Minibinder swaps against a PD-(D/E)XK endonuclease-like protein

The starting design is a helical minibinder of 94 residues that rests its fifth and sixth helices against a largely helical patch of the target, a PD-(D/E)XK endonuclease-like domain-containing protein from Bacteroidota.

Target sequence, possibly a single domain: MDHPSWIFSKTSYMRGRQCLKMLYLFHHKRELIPTLPKKQDAVLKKGFGFEKQVQKNLFPKGFNMRSLLGNAYSEYHPHTQRILAAEKQVTLFEAGIISQQVLVLVDVLRQNEDGTLDIFEIKNSFHLKSNFLWDAGLQYFVCKSYLGPKLNGFNLVLKGHNQPFKVIDITPQLEKRLAEVQQDLELLASVIKEDKEPDVAMGKHCSVPYSCGFIGYCKGLKTKK

Starting binder: GLSLKQLIDELRRVLAEAAKESKGLSARWKDAPDDELFEVVASPENREFLASEAAQRFSRLLIKSAAAAGPDEKPEMERNVDILFDAMFRAQRQ

The two are predicted to dock like this:
């Protein structure tokens, strides 16, 4: 079974969009990477609870790829491909797609009987946020590159106020972002290849949308002048 | 990663433990030769075991070991991954 390689994950793409220096440090100065706090682990666990609720209620016949593959990330794409080829209808959780040197694990990939596919991204949030669109934009870019015209749509599943879930077709918003996603990936790839730390000044991006673990390092660089 | 022999030994241990706890596991694995064991275990008659957490843990061990395997064992390990994965996938859909 072919095991294609990749250089980006969703996480590394989002790092690079936030700060080129953060992406560089994560790839070239791994000894500076901070340990995740316990509070952050608890937030991740709560997000998994909502995801399982969505899976059980909206996709009761879905199959969870992680249950068999665990952390063997190189196996996700080949086994996803094998299942999609063998089945007329199937719903997969954490389905793997590698294209454009990016690995994505989509929350839900549904193959319909007519051979079209729908993607559902699950967010433990009542509201659409702009970083959700860039996260999903990367996934849509990768999946569209691999699946082509068979990819029918990309949906966001949010918390509902008067209903347990709200499903929003965000395909039009993602289509608008495809060119910028491609340009981002080209820039980020050049940053990773070069042995040259980007010269990025500190600013609001050090805490928005995500806290940067390298603030102490970057402050040290300012005092060396 | 484990060798193919070590993986077969581990699978037999997992099956023996599952047999104490489950009435949905056929006894055919006990007499199966090593080179037939994965196909015997993959039989639909073993659906309850194939849907279990124990089978899932073993599947992940097998996949990890196949990824680390040398060229002499890698093809057979990858075949066994496919056999077990397909069986477990079908067991969970039922």
């Amino acid at each position: 079974m072919d095991h294609p390689s990749w250089i980006f994950s969703k996480t590394s793409y989002m790092r690079g969009r936030q700060c080129l220096k953060m992406l560089y440090l994560f790839h070239h100065k791994r000894e500076l990477i901070p340990t995740l706090p316990k509070k952050q682990d608890a937030v991740l666990k709560k997000g998994f609870g909502f995801e399982k609720q969505v899976q059980k209620n909206l996709f009761p016949k879905g199959f969870n790829m992680r249950s068999l593959l665990g952390n063997a990330y190189s196996e996700y794409h080949p086994h996803t491909q094998r299942i999609l080829a063998a089945e007329k209808q199937v719903t997969l959780f954490e389905a793997g797609i590698i294209s454009q040197q990016v690995l994505v694990l989509v929350d839900v990939l549904r193959q319909n009987e007519d051979g079209t596919l729908d993607i559902f991204e699950i967010k433990n949030s009542f509201h659409l946020k702009s970083n959700f669109l860039w996260d999903a934009g990367l996934q849509y870019f990768v999946c569209k590159s691999y699946l082509g015209p068979k990819l029918n749509g990309f949906n966001l599943v949010l918390k509902g106020h008067n209903q347990p879930f709200k499903v929003i077709d965000i395909t039009p918003q993602l289509e608008k972002r495809l060119a910028e996603v491609q340009q981002d990936l080209e820039l980020l790839a050049s940053v990773i290849k070069e042995d040259k730390e980007p010269d990025v000044a500190m600013g609001k991006h050090c805490s928005v949308p995500y806290s940067c673990g390298f603030i102490g390092y970057c402050k040290g660089l300012k005092t060396k002048k | 990663g484990l060798s193919l022999k070590q993986l077969i030994d581990e699978l037999r241990r997992v099956l023996a433990e599952a047999a104490k706890e489950s009435k949905g596991l056929s006894a055919r694995w006990k007499d199966a030769p090593d080179d037939e064991l994965f196909e015997v275990v993959a039989s639909p008659e073993n659906r309850e075991f194939l849907a279990s957490e124990a089978a899932q843990r073993f599947s992940r061990l097998l996949i990890k070991s196949a990824a680390a395997a040398g060229p002499d064992e890698k093809p057979e390990m990858e075949r066994n991954v496919d056999i077990l994965f397909d069986a477990m996938f079908r067991a969970q859909r039922q």

From helix 6, binder F85 lies against target M65, L68, L69, H79 and I83, and binder F89 against target F63, I83 and E87. Binder M88 and Q92 cover target L68 and F63, respectively. Salt bridges join binder D82 and D86 to target R82, and binder R93 to target E87. From helix 5, binder R60 and I63 meet the region around target L69.

All structures and binding changes here are computational predictions, not observations. Each round is compared with the reference, the best design up to that point.

Round 1. The binder swap is R to N at position 60, and it is predicted to be neutral. R60 hydrogen-bonds to the backbone of target S67 and lies along L69 and G70, whereas the shorter N60 only grazes target L68 and L69. The arginine's contacts appear dispensable in this setting. The starting design remains the reference.

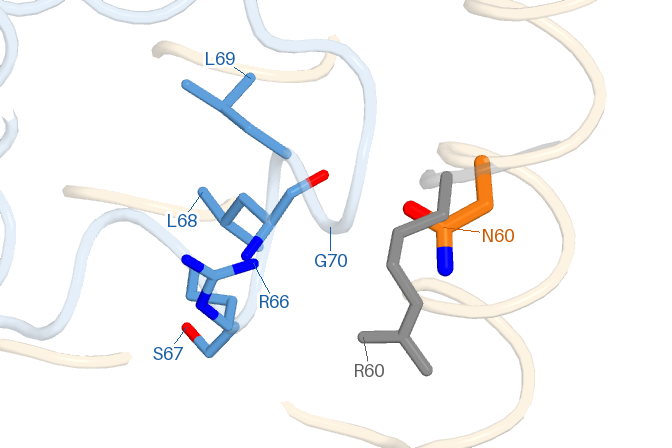
R to N at binder position 60, with the old side chain in gray, the new one in orange and target residues R66 to G70 in blue. These views use one predicted model apiece and draw its polar contacts as dashes; the text follows the consensus of the predictions, so the two can differ.

Round 2. Swapping R to A at position 93 leaves the ranking about level. Alanine gives up the salt bridge to target E87 and finds no lasting contact in its place. That ion pair may be worth little, as often happens where water competes for charged groups. R93 stays.

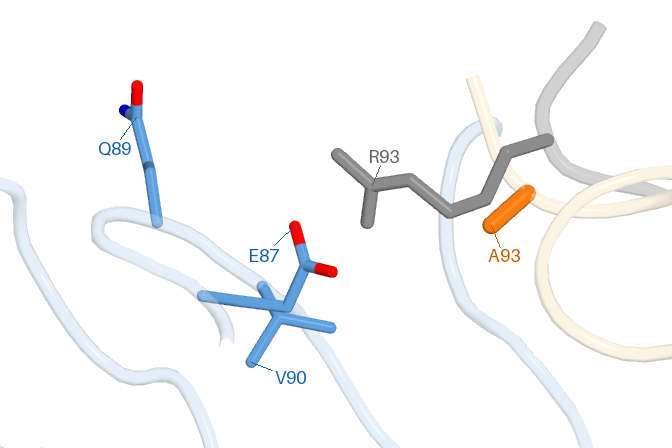
R to A at binder position 93, beside target E87, Q89 and V90.

Round 3. For R to K at position 90, the predicted effect is negligible. Neither side chain holds a steady contact with the target and the positive charge is conserved, so the interface probably sees little difference. The reference is unchanged.

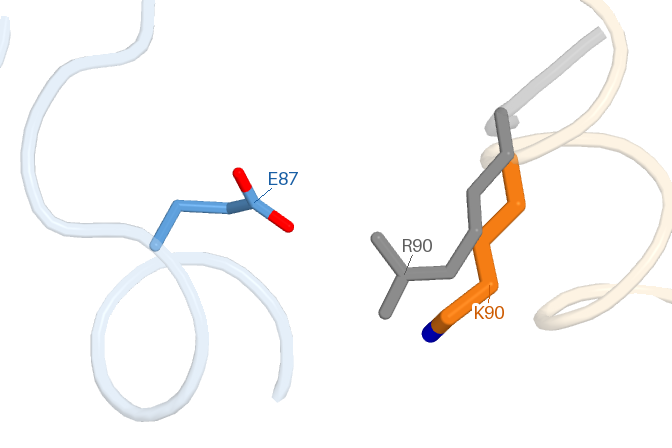
R to K at binder position 90, shown with target E87.

Round 4. The design with F to L at position 89 ranks lower. F89 sits against target F63, I83 and E87, but the leucine variant cannot be placed reliably on the target, so its contacts are unknown. Leucine is also hydrophobic, which suggests that the ring's size or flat shape matters here. F89 is retained.

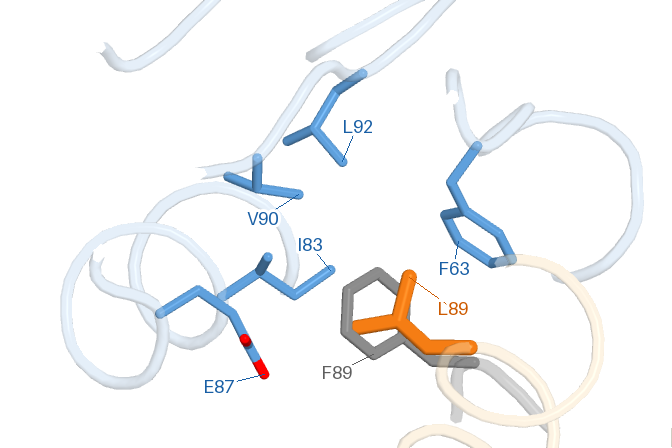
F to L at binder position 89, among target F63, I83, E87, V90 and L92.

Round 5. Q to P at position 56 and F to M at position 85 are together predicted to diminish binding. In the reference, Q56 brushes target S67 and L68, while F85 occupies the patch around target M65, L69 and I83. The variant has no dependable bound arrangement. Proline may distort helix 5, and flexible methionine may fill the patch less well than a ring, but these effects cannot be separated. Both swaps are dropped.

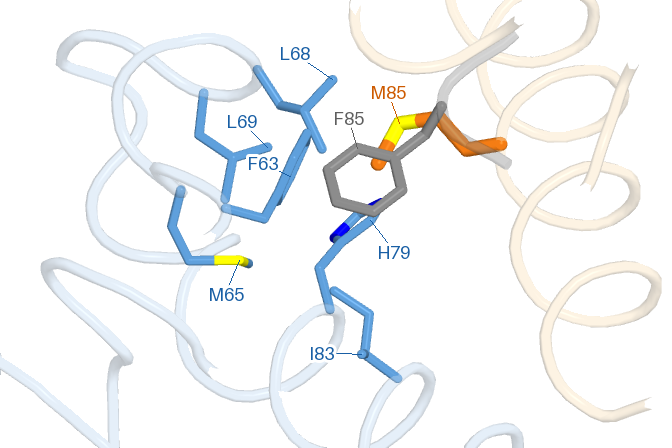
F to M at binder position 85, with target F63, M65, L68, L69, H79 and I83.

Round 6. With S to N at position 59, the design outperforms the reference in silico. S59 hardly reaches target L68, whereas the longer N59 hydrogen-bonds to its backbone. Binder D82 also gains a hydrogen bond to target H79, although R60 loses its bond to target S67 and F85 its contact with target M65. The new polar anchors plausibly outweigh those losses. This design becomes the reference.

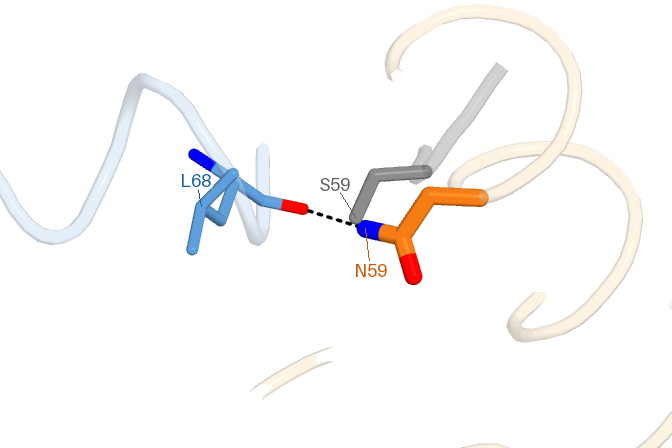
S to N at binder position 59, next to target L68.

Round 7. D to R at position 86 is paired with F to I at position 89, and the predicted effect is strongly negative. D86 forms a salt bridge with target R82, and F89 covers target F63, I83 and E87; where their replacements sit is uncertain. Arginine could repel target R82, and isoleucine removes the ring, as leucine does in round 4. Either or both may be responsible, and neither is kept.

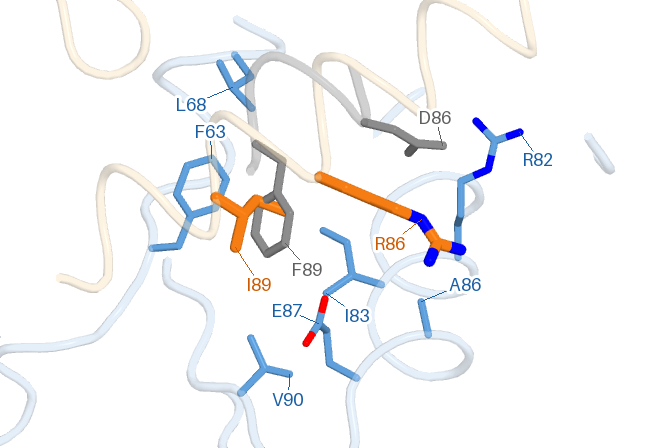
D to R at binder position 86 and F to I at position 89, with target residues including F63, R82, I83 and E87.

Round 8. Q to E at position 6 makes no appreciable difference to the ranking. This residue belongs to helix 1 and has no persistent target contact as either amide or acid, so the added charge is probably too remote to matter. Q6 stays.

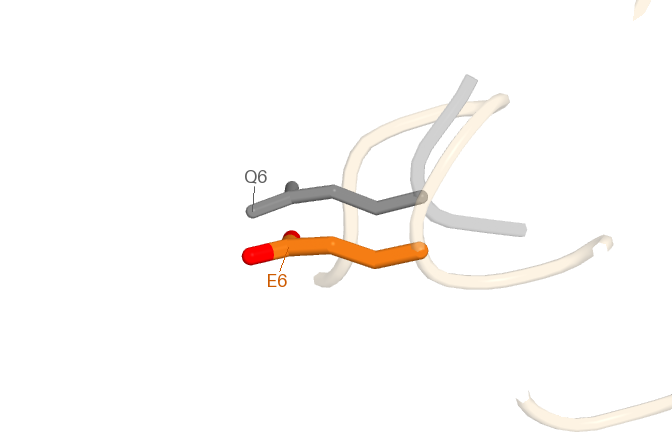
Q to E at binder position 6, with no target residue near enough to draw.

Round 9. K to E at position 64 and E to K at position 78 are together predicted to boost binding. Position 64 has no steady partner before or after. E78 only skims target M1 and H3, while K78 forms a salt bridge with target E75. Offering that acid a positive partner is a plausible explanation, though neither swap is tested alone. Both enter the reference, alongside N59.

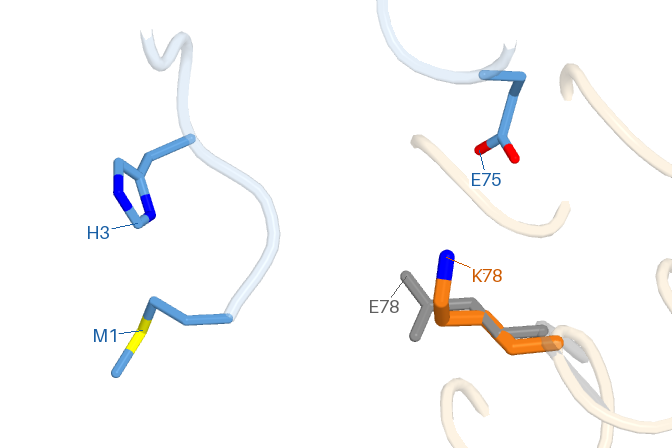
E to K at binder position 78, with target M1, H3 and E75.

Round 10. After I to A at position 63, the design ranks far higher. Both side chains touch target L69, and the gains appear nearby: binder Q56 settles against target L68, while R60 rests on target S67 and recovers its hydrogen bond to that backbone. The small, helix-favoring alanine may let helix 5 seat more closely. A63 is carried forward.

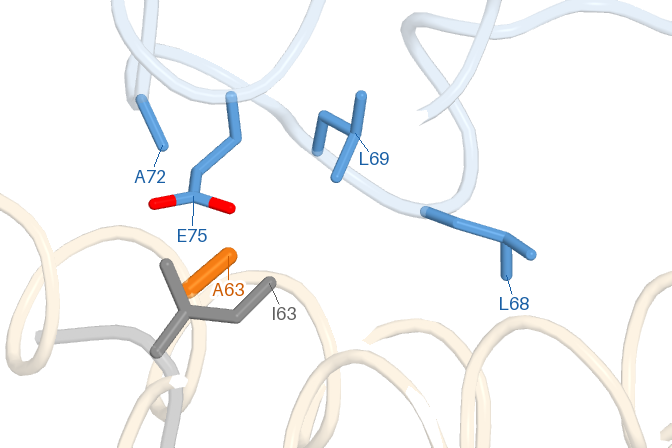
I to A at binder position 63, near target L68, L69, A72 and E75.

Round 11. Q to N at position 56 is predicted to be neutral. The shorter amide still lies against target L68, which may be all this position needs to do. Binder F85 loses a contact with target F63 that it has in the current reference, at no evident cost. The swap is not adopted.

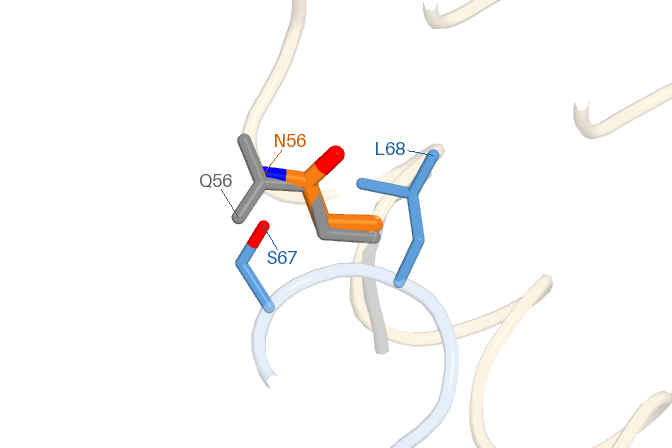
Q to N at binder position 56, beside target S67 and L68.

Round 12. The variant with E to V at position 64 ranks about even with the reference. By this stage E64 hydrogen-bonds to the backbone of target N71 and leans on N71 and A72. Valine keeps only the A72 contact, and binder A67 loses its own contact with that residue. The hold on this target loop seems to contribute little. E64 remains.

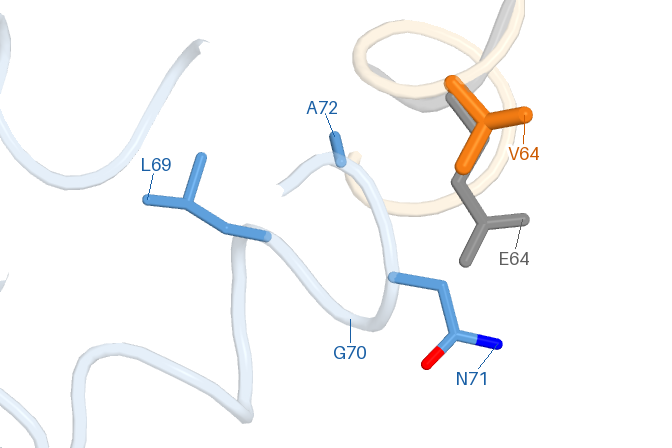
E to V at binder position 64, alongside target L69, G70, N71 and A72.

Round 13. Combining Q to L at position 56 with D to E at position 86 has little predicted effect. Leucine rests on target L68, as glutamine does. E86 loses the salt bridge to target R82, while binder R90 gains one with target E87. These changes may offset each other, or each may simply be small. The reference stands.

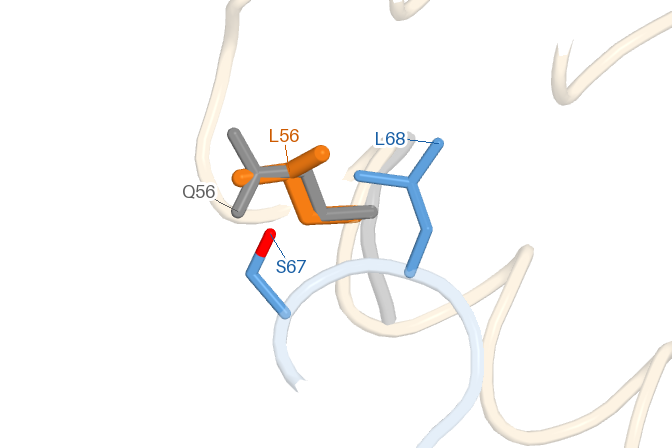
Q to L at binder position 56, with target S67 and L68.

Round 14. E to D at position 64 together with F to W at position 85 is predicted to be strongly deleterious. The shorter D64 loses the hydrogen bond to target N71 and scarcely reaches the loop, and the backbones of binder R60 and target L68 are no longer hydrogen-bonded. W85 touches the same target residues as F85, so contacts alone do not explain so large a drop. Since round 12 tolerates losing the N71 bond, tryptophan's bulk is a reasonable suspect, but aspartate, a poor helix former, may contribute. Neither swap is kept.

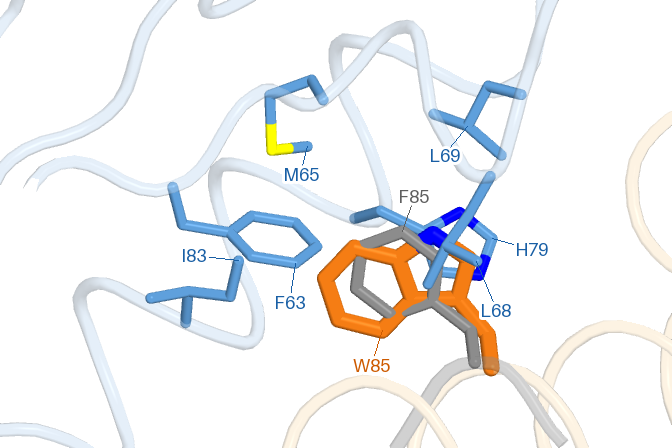
F to W at binder position 85, among target F63, M65, L68, L69, H79 and I83.

Round 15. With A to S at position 67 and Q to W at position 92, the design roughly matches the reference in silico. Binder position 67 trades contact with target A72 for a hydrogen bond to target S74. W92 spreads over target K61 and G62 as well as F63, which Q92 already meets. Extra coverage at this edge brings no apparent net benefit, and the reference holds.

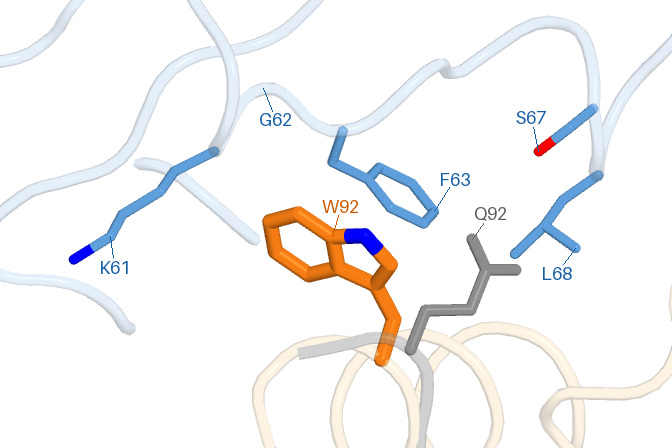
Q to W at binder position 92, with target residues including K61, G62 and F63.

Round 16. K to M at position 74 and V to T at position 81 are jointly predicted to be neutral. K74 only brushes target D2, whereas M74 lies against target M1, D2 and H3. Position 81 stays at the fringe of target E75 and H79. Binder N59 gains packing against target L68 and the backbone of binder A69 hydrogen-bonds to target H3, but E64 lets go of target N71 and A72. Gains and losses may cancel, and the swaps are set aside.

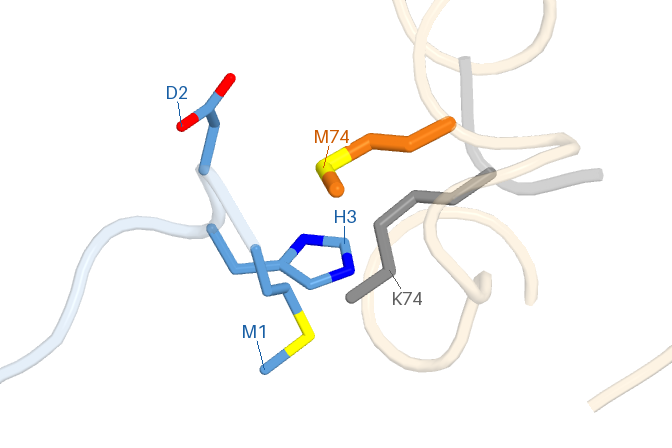
K to M at binder position 74, near target M1, D2 and H3.

The best design overall comes from round 10. It carries S to N at position 59, I to A at position 63, K to E at position 64 and E to K at position 78. It ranks far higher than the start, and its interface is predicted with confidence.

Final binder: GLSLKQLIDELRRVLAEAAKESKGLSARWKDAPDDELFEVVASPENREFLASEAAQRFNRLLAESAAAAGPDEKPEMKRNVDILFDAMFRAQRQ

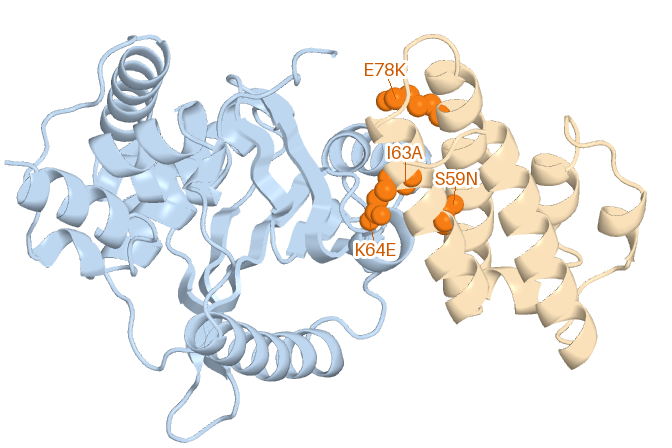
The whole final complex, with the target in pale blue, the binder in pale orange and side chains that differ from the start as orange spheres.

Against this target, the predictions favor phenylalanine at binder positions 85 and 89, covering the hydrophobic surface formed by target F63, M65, L68, L69, I83 and V90. Every replacement underperforms in silico, although only leucine at 89 is tested alone. On helix 5, they favor a small side chain at 63, facing target L69, and asparagine at 59, within reach of the target L68 backbone.

Around this core, the favored design offers complementary charges, with K78 facing target E75, and D82 and D86 facing target R82. Support for K78 is shared with E64, and D82 is never varied. Binder positions 56, 60, 64, 67, 92 and 93 each accept at least one alternative, and variants with extra contacts at the rim rank no higher.

The predictions argue against a bulky residue such as isoleucine at 63 and against losing the ring at 89. More tentatively, because the evidence comes from paired swaps, they also discourage methionine or tryptophan at 85, proline at 56, aspartate at 64, and a positive charge at 86 opposite target R82.